# Replacements in a nanobody directed at a DUF636-related protein

The target is a protein from Pseudozyma flocculosa related to DUF636 domain proteins, or possibly one domain of it.

Target sequence: MTLHGRCLCGKVKVEVDDSKEPVTTALCHCTNCLSTSSGVASVVSILSEDSVKLSGTIKQYEDKTTSSGKALTRSFCSECGSPVSSVSPNFPGKVVLKYGLFGQDHAGKYPKPGVEIYCKNKNPWEPSIEGVKSLEGSF

Starting nanobody, numbered sequentially along the chain: EVQLVESGGGLVQTGDSLRLSCAASGSILGIQYTAWFRQAPGKQRELVARVYDDGSTNYADFAKVRFTISRDTAKQTVYLQMSSLRPEDTAVYYCAVALGLFAYWGQGTQVTVSS

Modelled complex:
């Protein structure tokens, strides 16, 4: 099965092939995700590069402010600024996909994430989600 | 860490049925779904069926009629009931889980369907 998504303006397109390996989703509360989502978390998926096809007006930013200390390459739409993905040296062959790309055409319907990470950054007013594993940091 | 053990494969004849089992040991907190995949010689691995944490299921087109995925939550075990087996169903069948940030895989169980 192929999932289709796009940025706000539609000039970036994403396809995810979930027929070859399981697709996971997580809520990430790291401070960089707060900035890039303008919210309390990002919904992310860590996928094999072979399972993700990205196309369109993609621009990259080298983010050296990561909590891991290693630079991430963050991709976003050059026209509308929608976050798209990031690539980390800590996960060779993997891409971290921003699941907001599916919000436009799927009414924001995501599977319940399996894990929340960087939960040390959650506000006390943020609820717990039953059945979701909480980690203070990452792995 | 979760470990997955598949069982129930074997050599069968066209038209037979088999039930595959996937037993998970360890914590499955944060599971999103359990799935069966298969890989025939010389072909790419392909999804057969999956069952989500809420019990809903999803099937590949070739599996919709002949295969049923089910779950016994008390035993942490997921089953694949395969009916009306054909030689084209010959493959290694892998159990996999979407758990936390990652996928975890079993070692696979061979299913061979003779004509």
């Amino acid at each position: 099965m192929t999932l289709h998504g796009r940025c706000l303006c539609g000039k970036v397109k994403v396809e995810v092939d979930d027929s070859k390996e399981p697709v996971t989703t997580a809520l990430c509360h790291c401070t960089n995700c707060l900035s890039t989502s303008s919210g309390v978390a990002s919904v992310v998926s860590i996928l094999s590069e072979d399972s993700v096809k990205l196309s369109g007006t993609i621009k990259q930013y080298e983010d050296k402010t990561t909590s891991s200390g290693k630079a991430l390459t963050r991709s976003f739409c050059s026209e509308c600024g929608s976050p798209v993905s990031s690539v980390s040296p800590n996960f060779p062959g993997k891409v971290v996909l921003k699941y907001g790309l599916f919000g436009q055409d799927h009414a924001g319907k995501y599977p319940k994430p399996g894990v929340e990470i960087y939960c040390k950054n959650k506000n006390p007013w943020e609820p717990s989600i039953e059945g979701v594993k909480s980690l203070e940091g990452s792995f | 860490e979760v470990q997955l053990v598949e069982s129930g494969g074997g050599l069968v004849q066209t038209g037979d049925s088999l039930r595959l089992s996937c037993a998970a040991s360890g914590s499955i907190l944060g599971i999103q779904y359990t799935a069966w995949f298969r890989q025939a010689p010389g072909k790419q691995r392909e999804l057969v069926a999956r069952v989500y944490d809420d019990g809903s299921t999803n099937y590949a087109d070739f599996a919709k009629v002949r295969f049923t995925i089910s779950r016994d939550t008390a035993k942490q075990t997921v089953y694949l009931q395969m009916s009306s087996l054909r030689p084209e169903d010959t493959a290694v069948y892998y159990c996999a889980v979407a758990l936390g940030l990652f996928a975890y895989w079993g070692q696979g169980t061979q299913v061979t369907v003779s004509s």

All structures and binding effects described here come from prediction rather than measurement.

## Round 1: Q32H

Following Q32H in the binder's CDR1, the complex is predicted to be far less stable. Q32 lies against target T24, P113 and G114, and hydrogen-bonds to T25 and the backbones of T25 and K112. With histidine, no reliable pose emerges. A rigid ring probably cannot reproduce the reach and bonding geometry of glutamine's amide, so the starting design remains the incumbent.

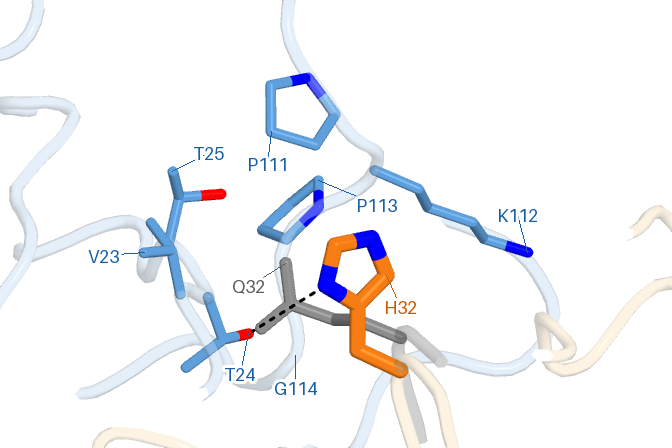
Q32H near target T24, T25 and K112, with the old side chain gray, the new one orange and target residues blue. These views use one predicted model apiece and draw its polar contacts as dashes; the description keeps to bonds found in a majority of the models.

## Round 2: L101G and F102L

With L101G and F102L in CDR3, predicted binding falls far below the incumbent's. Binder L101 touches target A26, V115 and F139, while its neighbor F102 also meets F139. The variant cannot be placed with confidence and is dropped. Shrinking both side chains may remove too much hydrophobic contact, though this round cannot separate their effects.

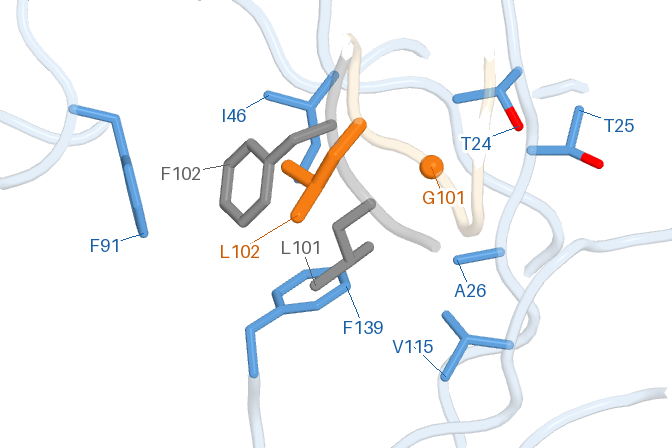
L101G and F102L beside target A26, I46, V115 and F139.

## Round 3: A103G

For A103G in CDR3, the predicted direction of binding is upward. Alanine rests against target P22, whereas glycine only grazes P22 and T24. No added contact explains the gain, but losing the methyl group may give the loop room or freedom to settle. A103G joins the incumbent.

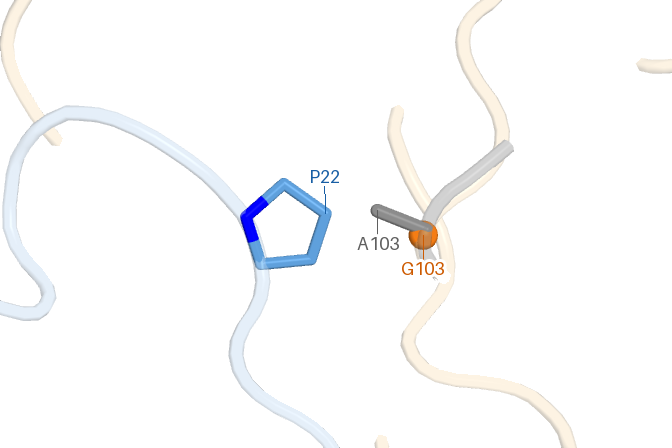
A103G next to target P22.

## Round 4: Q32A and G100Y

In the presence of Q32A and G100Y, modelled binding appears greatly diminished. Alanine cannot make Q32's side-chain hydrogen bonds at target T25, and tyrosine puts a large ring in CDR3 where glycine just brushes target T24, T25 and V115. Either change could account for the lack of a dependable pose, and neither is kept.

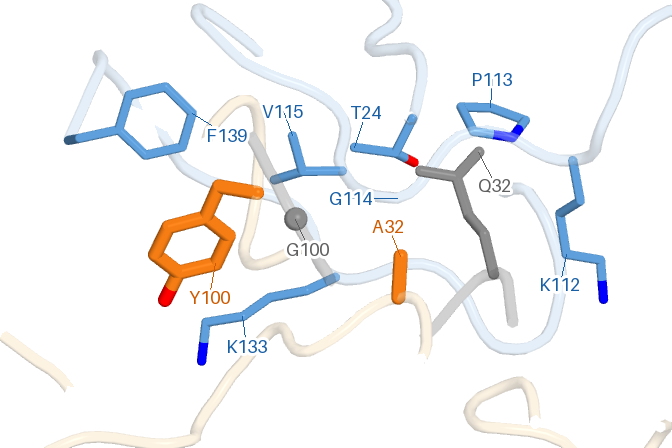
Q32A and G100Y among target T24, K112, V115 and F139.

## Round 5: G30D

Following G30D in CDR1, the modelled complex is much less stable. Glycine sits lightly against target G114, G131 and K133. Aspartate reaches K133 but forms no salt bridge with it.

Elsewhere, binder Q32 trades its hydrogen bond with target T25 for one with T24, while binder R45 and L101 lose their bonds to target K20 and T24. Binder L101 and F102 do gain contact with target I46, but the added side chain seems to shift the whole fit unfavorably. G30 stays.

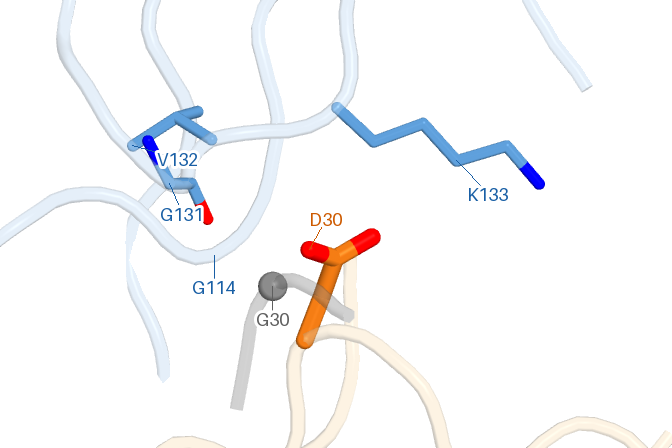
G30D near target G114, G131 and K133.

## Round 6: L29I

L29I in CDR1 leaves predicted binding about level with the incumbent's. Both isomers lie against target K133, suggesting that this contact is indifferent to where the side chain branches. The incumbent is unchanged.

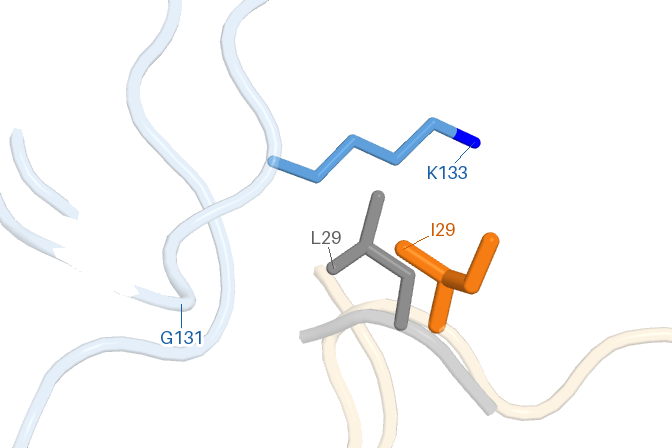
L29I beside target G131 and K133.

## Round 7: R50H and A98Y

For R50H in CDR2 with A98Y in CDR3, predicted binding moves sharply downward. Binder R50 forms a salt bridge with target D18, which the shorter, mostly neutral histidine is unlikely to sustain. Binder A98 skims target P22, V23 and T24, where tyrosine may not fit. No credible pose is found to distinguish these explanations, and the pair is discarded.

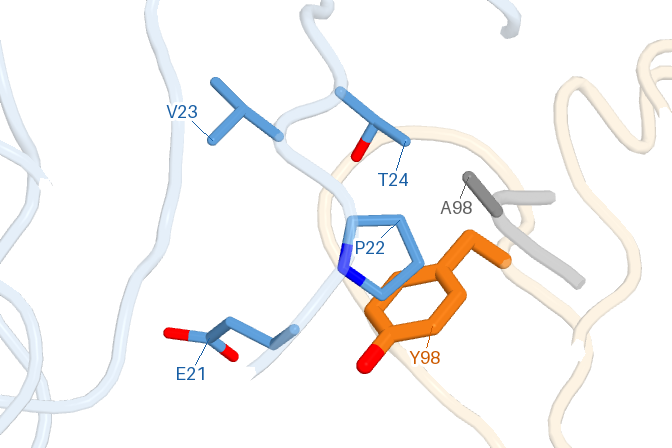
A98Y alongside target residues E21 to T24.

## Round 8: L29I and G100D

In the presence of L29I and G100D, modelled binding appears enhanced. Where glycine hardly engaged the target, D100 forms a salt bridge with target K133, touches F139 and makes a backbone hydrogen bond to T24. Binder I29 now only grazes target G131 and K133. Binder L101 leaves target V115 and, with F102, meets target I46.

Since L29I alone made little difference, G100D probably supplies the gain by pairing its negative charge with the lysine. Both replacements enter the incumbent.

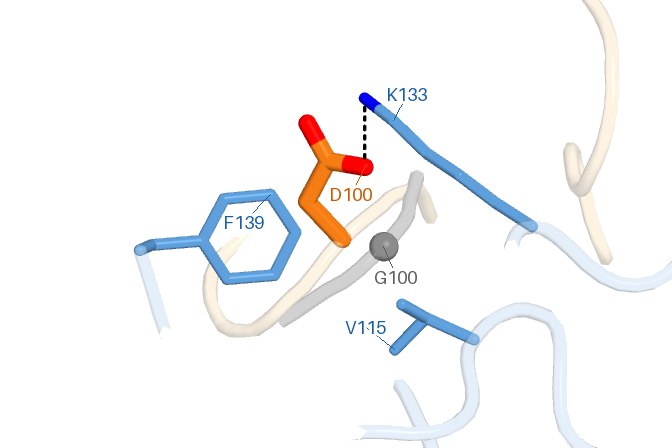
G100D near target V115, K133 and F139.

## Round 9: D100F

Following D100F, the complex is predicted to be far less stable. Phenylalanine keeps the backbone bond to target T24 and touches V115, K133 and F139, but the salt bridge is gone. Binder L101 also loses its bond to T24, although it gains contact with target A26 and binder Q32 gains a bond to T24. Extra hydrophobic contact apparently cannot replace the charge pair, and D100 stays.

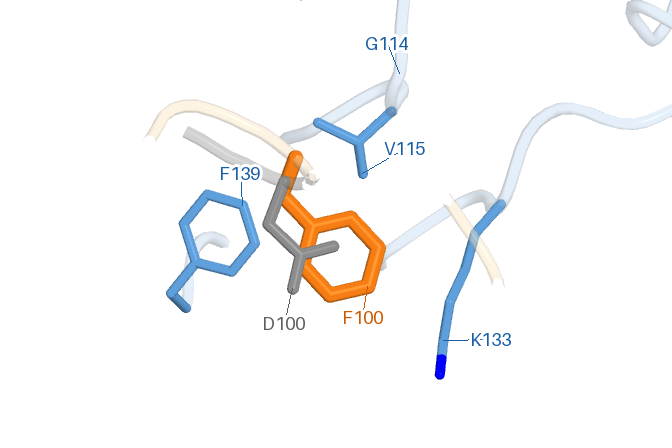
D100F among target V115, K133 and F139.

## Round 10: F102L

F102L on its own raises predicted binding above the incumbent's. Phenylalanine contacts target I46, F91 and K94, while leucine retains only I46, and binder Q32 slips away from target P113. The contacts do not explain the improvement, though a smaller aliphatic group may sit more comfortably against I46.

F102L is carried forward. The result points to L101G as the likelier problem in round 2, with the caveat that the surrounding loop has since changed.

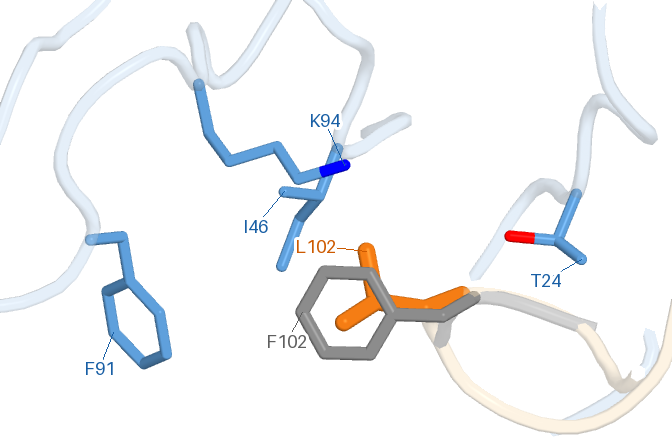
F102L beside target I46, F91 and K94.

## Round 11: A98I

For A98I, the predicted direction is steeply downward. Alanine makes only glancing contact with target P22, V23 and T24, and isoleucine yields no trustworthy pose. Together with the A98Y variant, this suggests a tight space, so light contact need not mean there is room to grow. A98 stays.

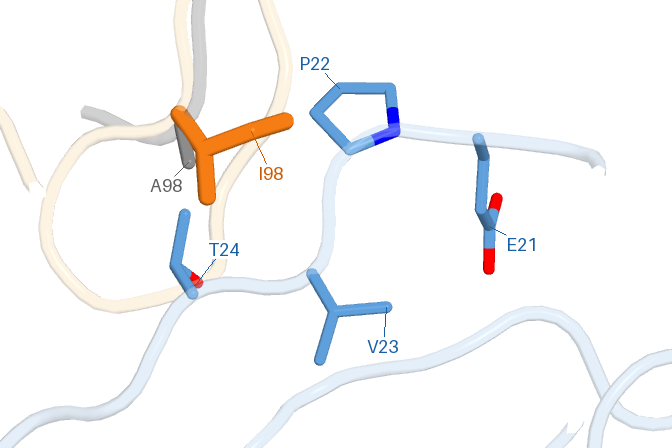
A98I laid onto the earlier design's pose, next to target residues E21 to T24.

## Round 12: I28T

In the presence of I28T in CDR1, modelled binding appears essentially unaffected. Neither side chain holds a lasting contact with the target, which may be why added polarity matters little. Binder Q32 and L102 pick up contacts with target P113 and K94, respectively, without clear benefit. The incumbent keeps I28.

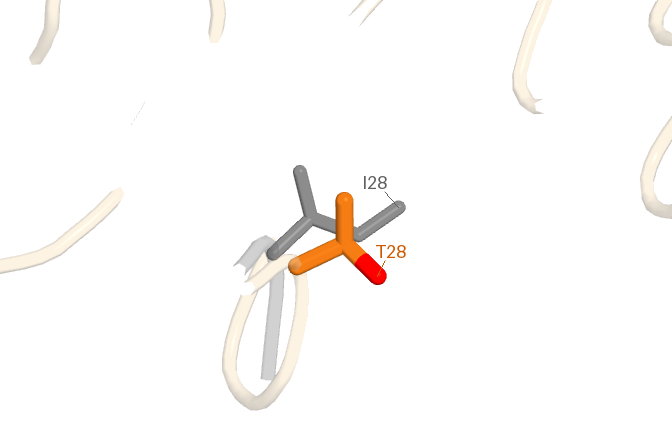
I28T, with no target residue near enough to be drawn.

## Round 13: L99Q

Following L99Q in CDR3, the modelled complex is about equally stable. Leucine and glutamine both just brush target T24, so the interface seems to ask little of this side chain. L99 is retained.

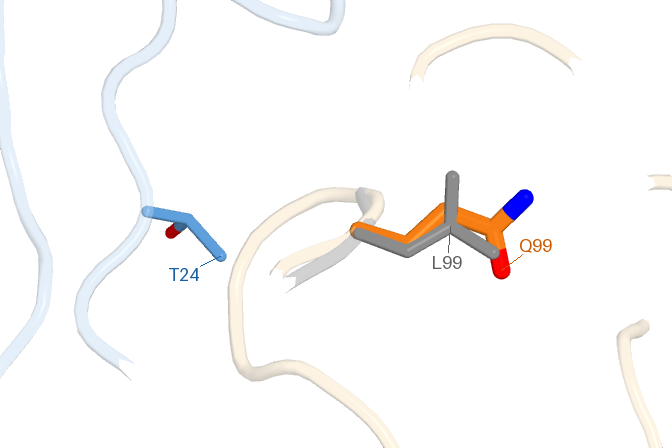
L99Q near target T24.

## Round 14: Y33N and G103K

With Y33N in CDR1 and G103K in CDR3, predicted binding drops far below the incumbent's. Binder Y33 lies against target P22 and hydrogen-bonds to the backbone of V23, a combination asparagine is probably too short to provide. Lysine adds length and charge near target P22 and T24, where glycine was preferred even to alanine. The binder has no well-defined pose, either replacement could be responsible, and both are dropped.

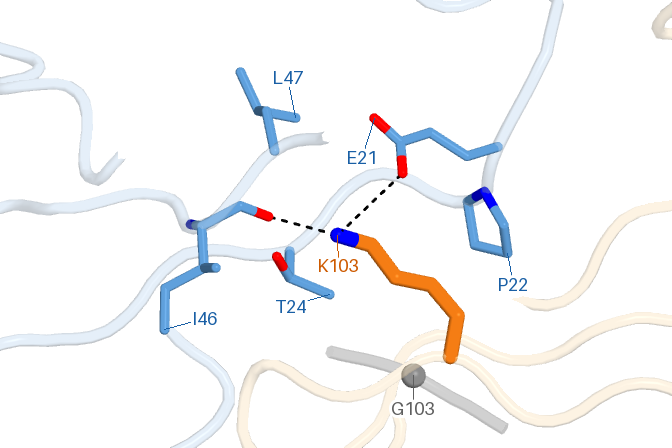
G103K near target E21, P22, T24 and I46.

## Round 15: L102M

For L102M, predicted binding moves downward. Methionine makes a backbone hydrogen bond to target T24 but gives up leucine's contact with I46. Binder L101 also leaves I46, and binder G30 and D100 lose their backbone bonds to target G131 and T24. New contacts from binder Q32, L47 and Y52 to target P113, M1 and P111, respectively, do not compensate. Leucine's compact, branched shape may seat the loop better, and it stays.

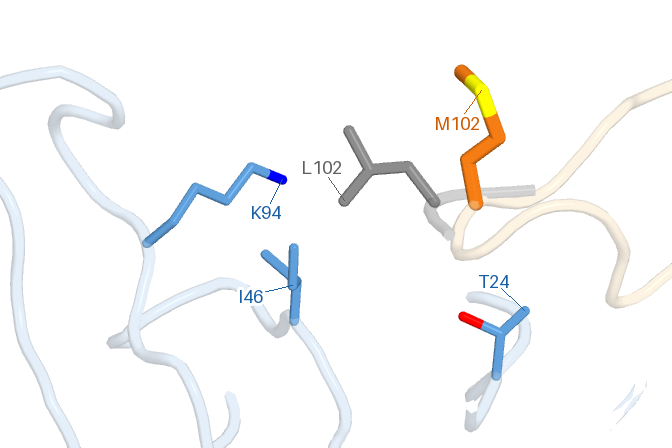
L102M beside target T24, I46 and K94.

## Round 16: D100W

In the presence of D100W, modelled binding appears severely diminished, and no convincing pose remains. Tryptophan cannot form aspartate's salt bridge with target K133, and its bulk may crowd the space beside F139. This agrees with the phenylalanine and tyrosine variants, and the incumbent stands.

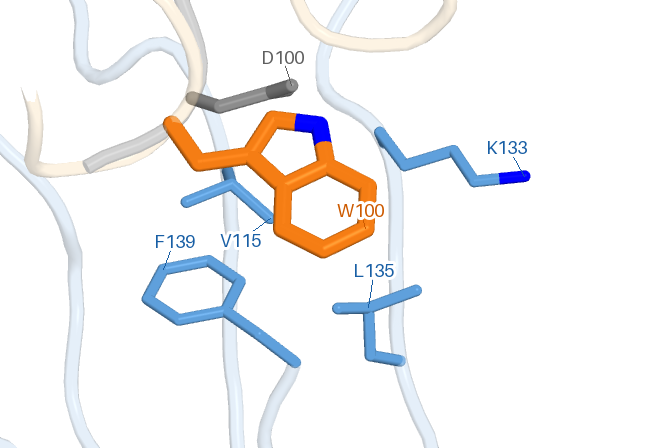
D100W among target V115, K133, L135 and F139.

## The final design

The best design overall carries L29I, G100D, F102L and A103G. It is predicted to bind far better than the starting nanobody, with a confidently modelled interface.

Final sequence: EVQLVESGGGLVQTGDSLRLSCAASGSIIGIQYTAWFRQAPGKQRELVARVYDDGSTNYADFAKVRFTISRDTAKQTVYLQMSSLRPEDTAVYYCAVALDLLGYWGQGTQVTVSS

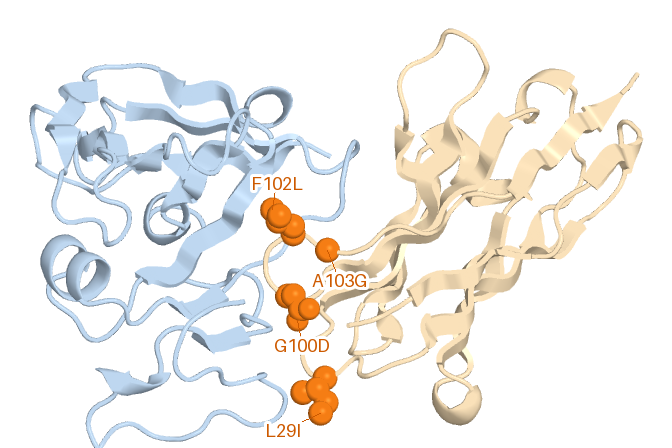
The whole final complex, with the target pale blue, the binder pale orange and side chains that differ from the start as orange spheres.

## What this target wants from a binder

The predictions favor a binder that grips the target loop from D18 to T25. Binder Y33, F37, A96 and W105 surround target P22, largely with aromatic rings, while binder R45 and L47 hydrogen-bond to the target backbone and R50 pairs with target D18. These positions were either untested or changed only in pairs, so their importance rests mainly on the modelled contacts.

The evidence is firmer for glutamine at binder position 32, bonding to target T25 and K112, and for aspartate at 100, facing target K133. Leucines at binder positions 101 and 102 suit the hydrophobic surface at target I46, with L101 also reaching F139. At 102, leucine is favored over both phenylalanine and methionine.

Small residues are favored where the binder appears to pass close to the target: glycine at 30 and 103, and alanine at 98. Binder positions 28, 29 and 99 tolerate the replacements tried. The predictions argue against aromatic rings at 100, added bulk at 98, aspartate at 30 and giving up the glutamine at 32.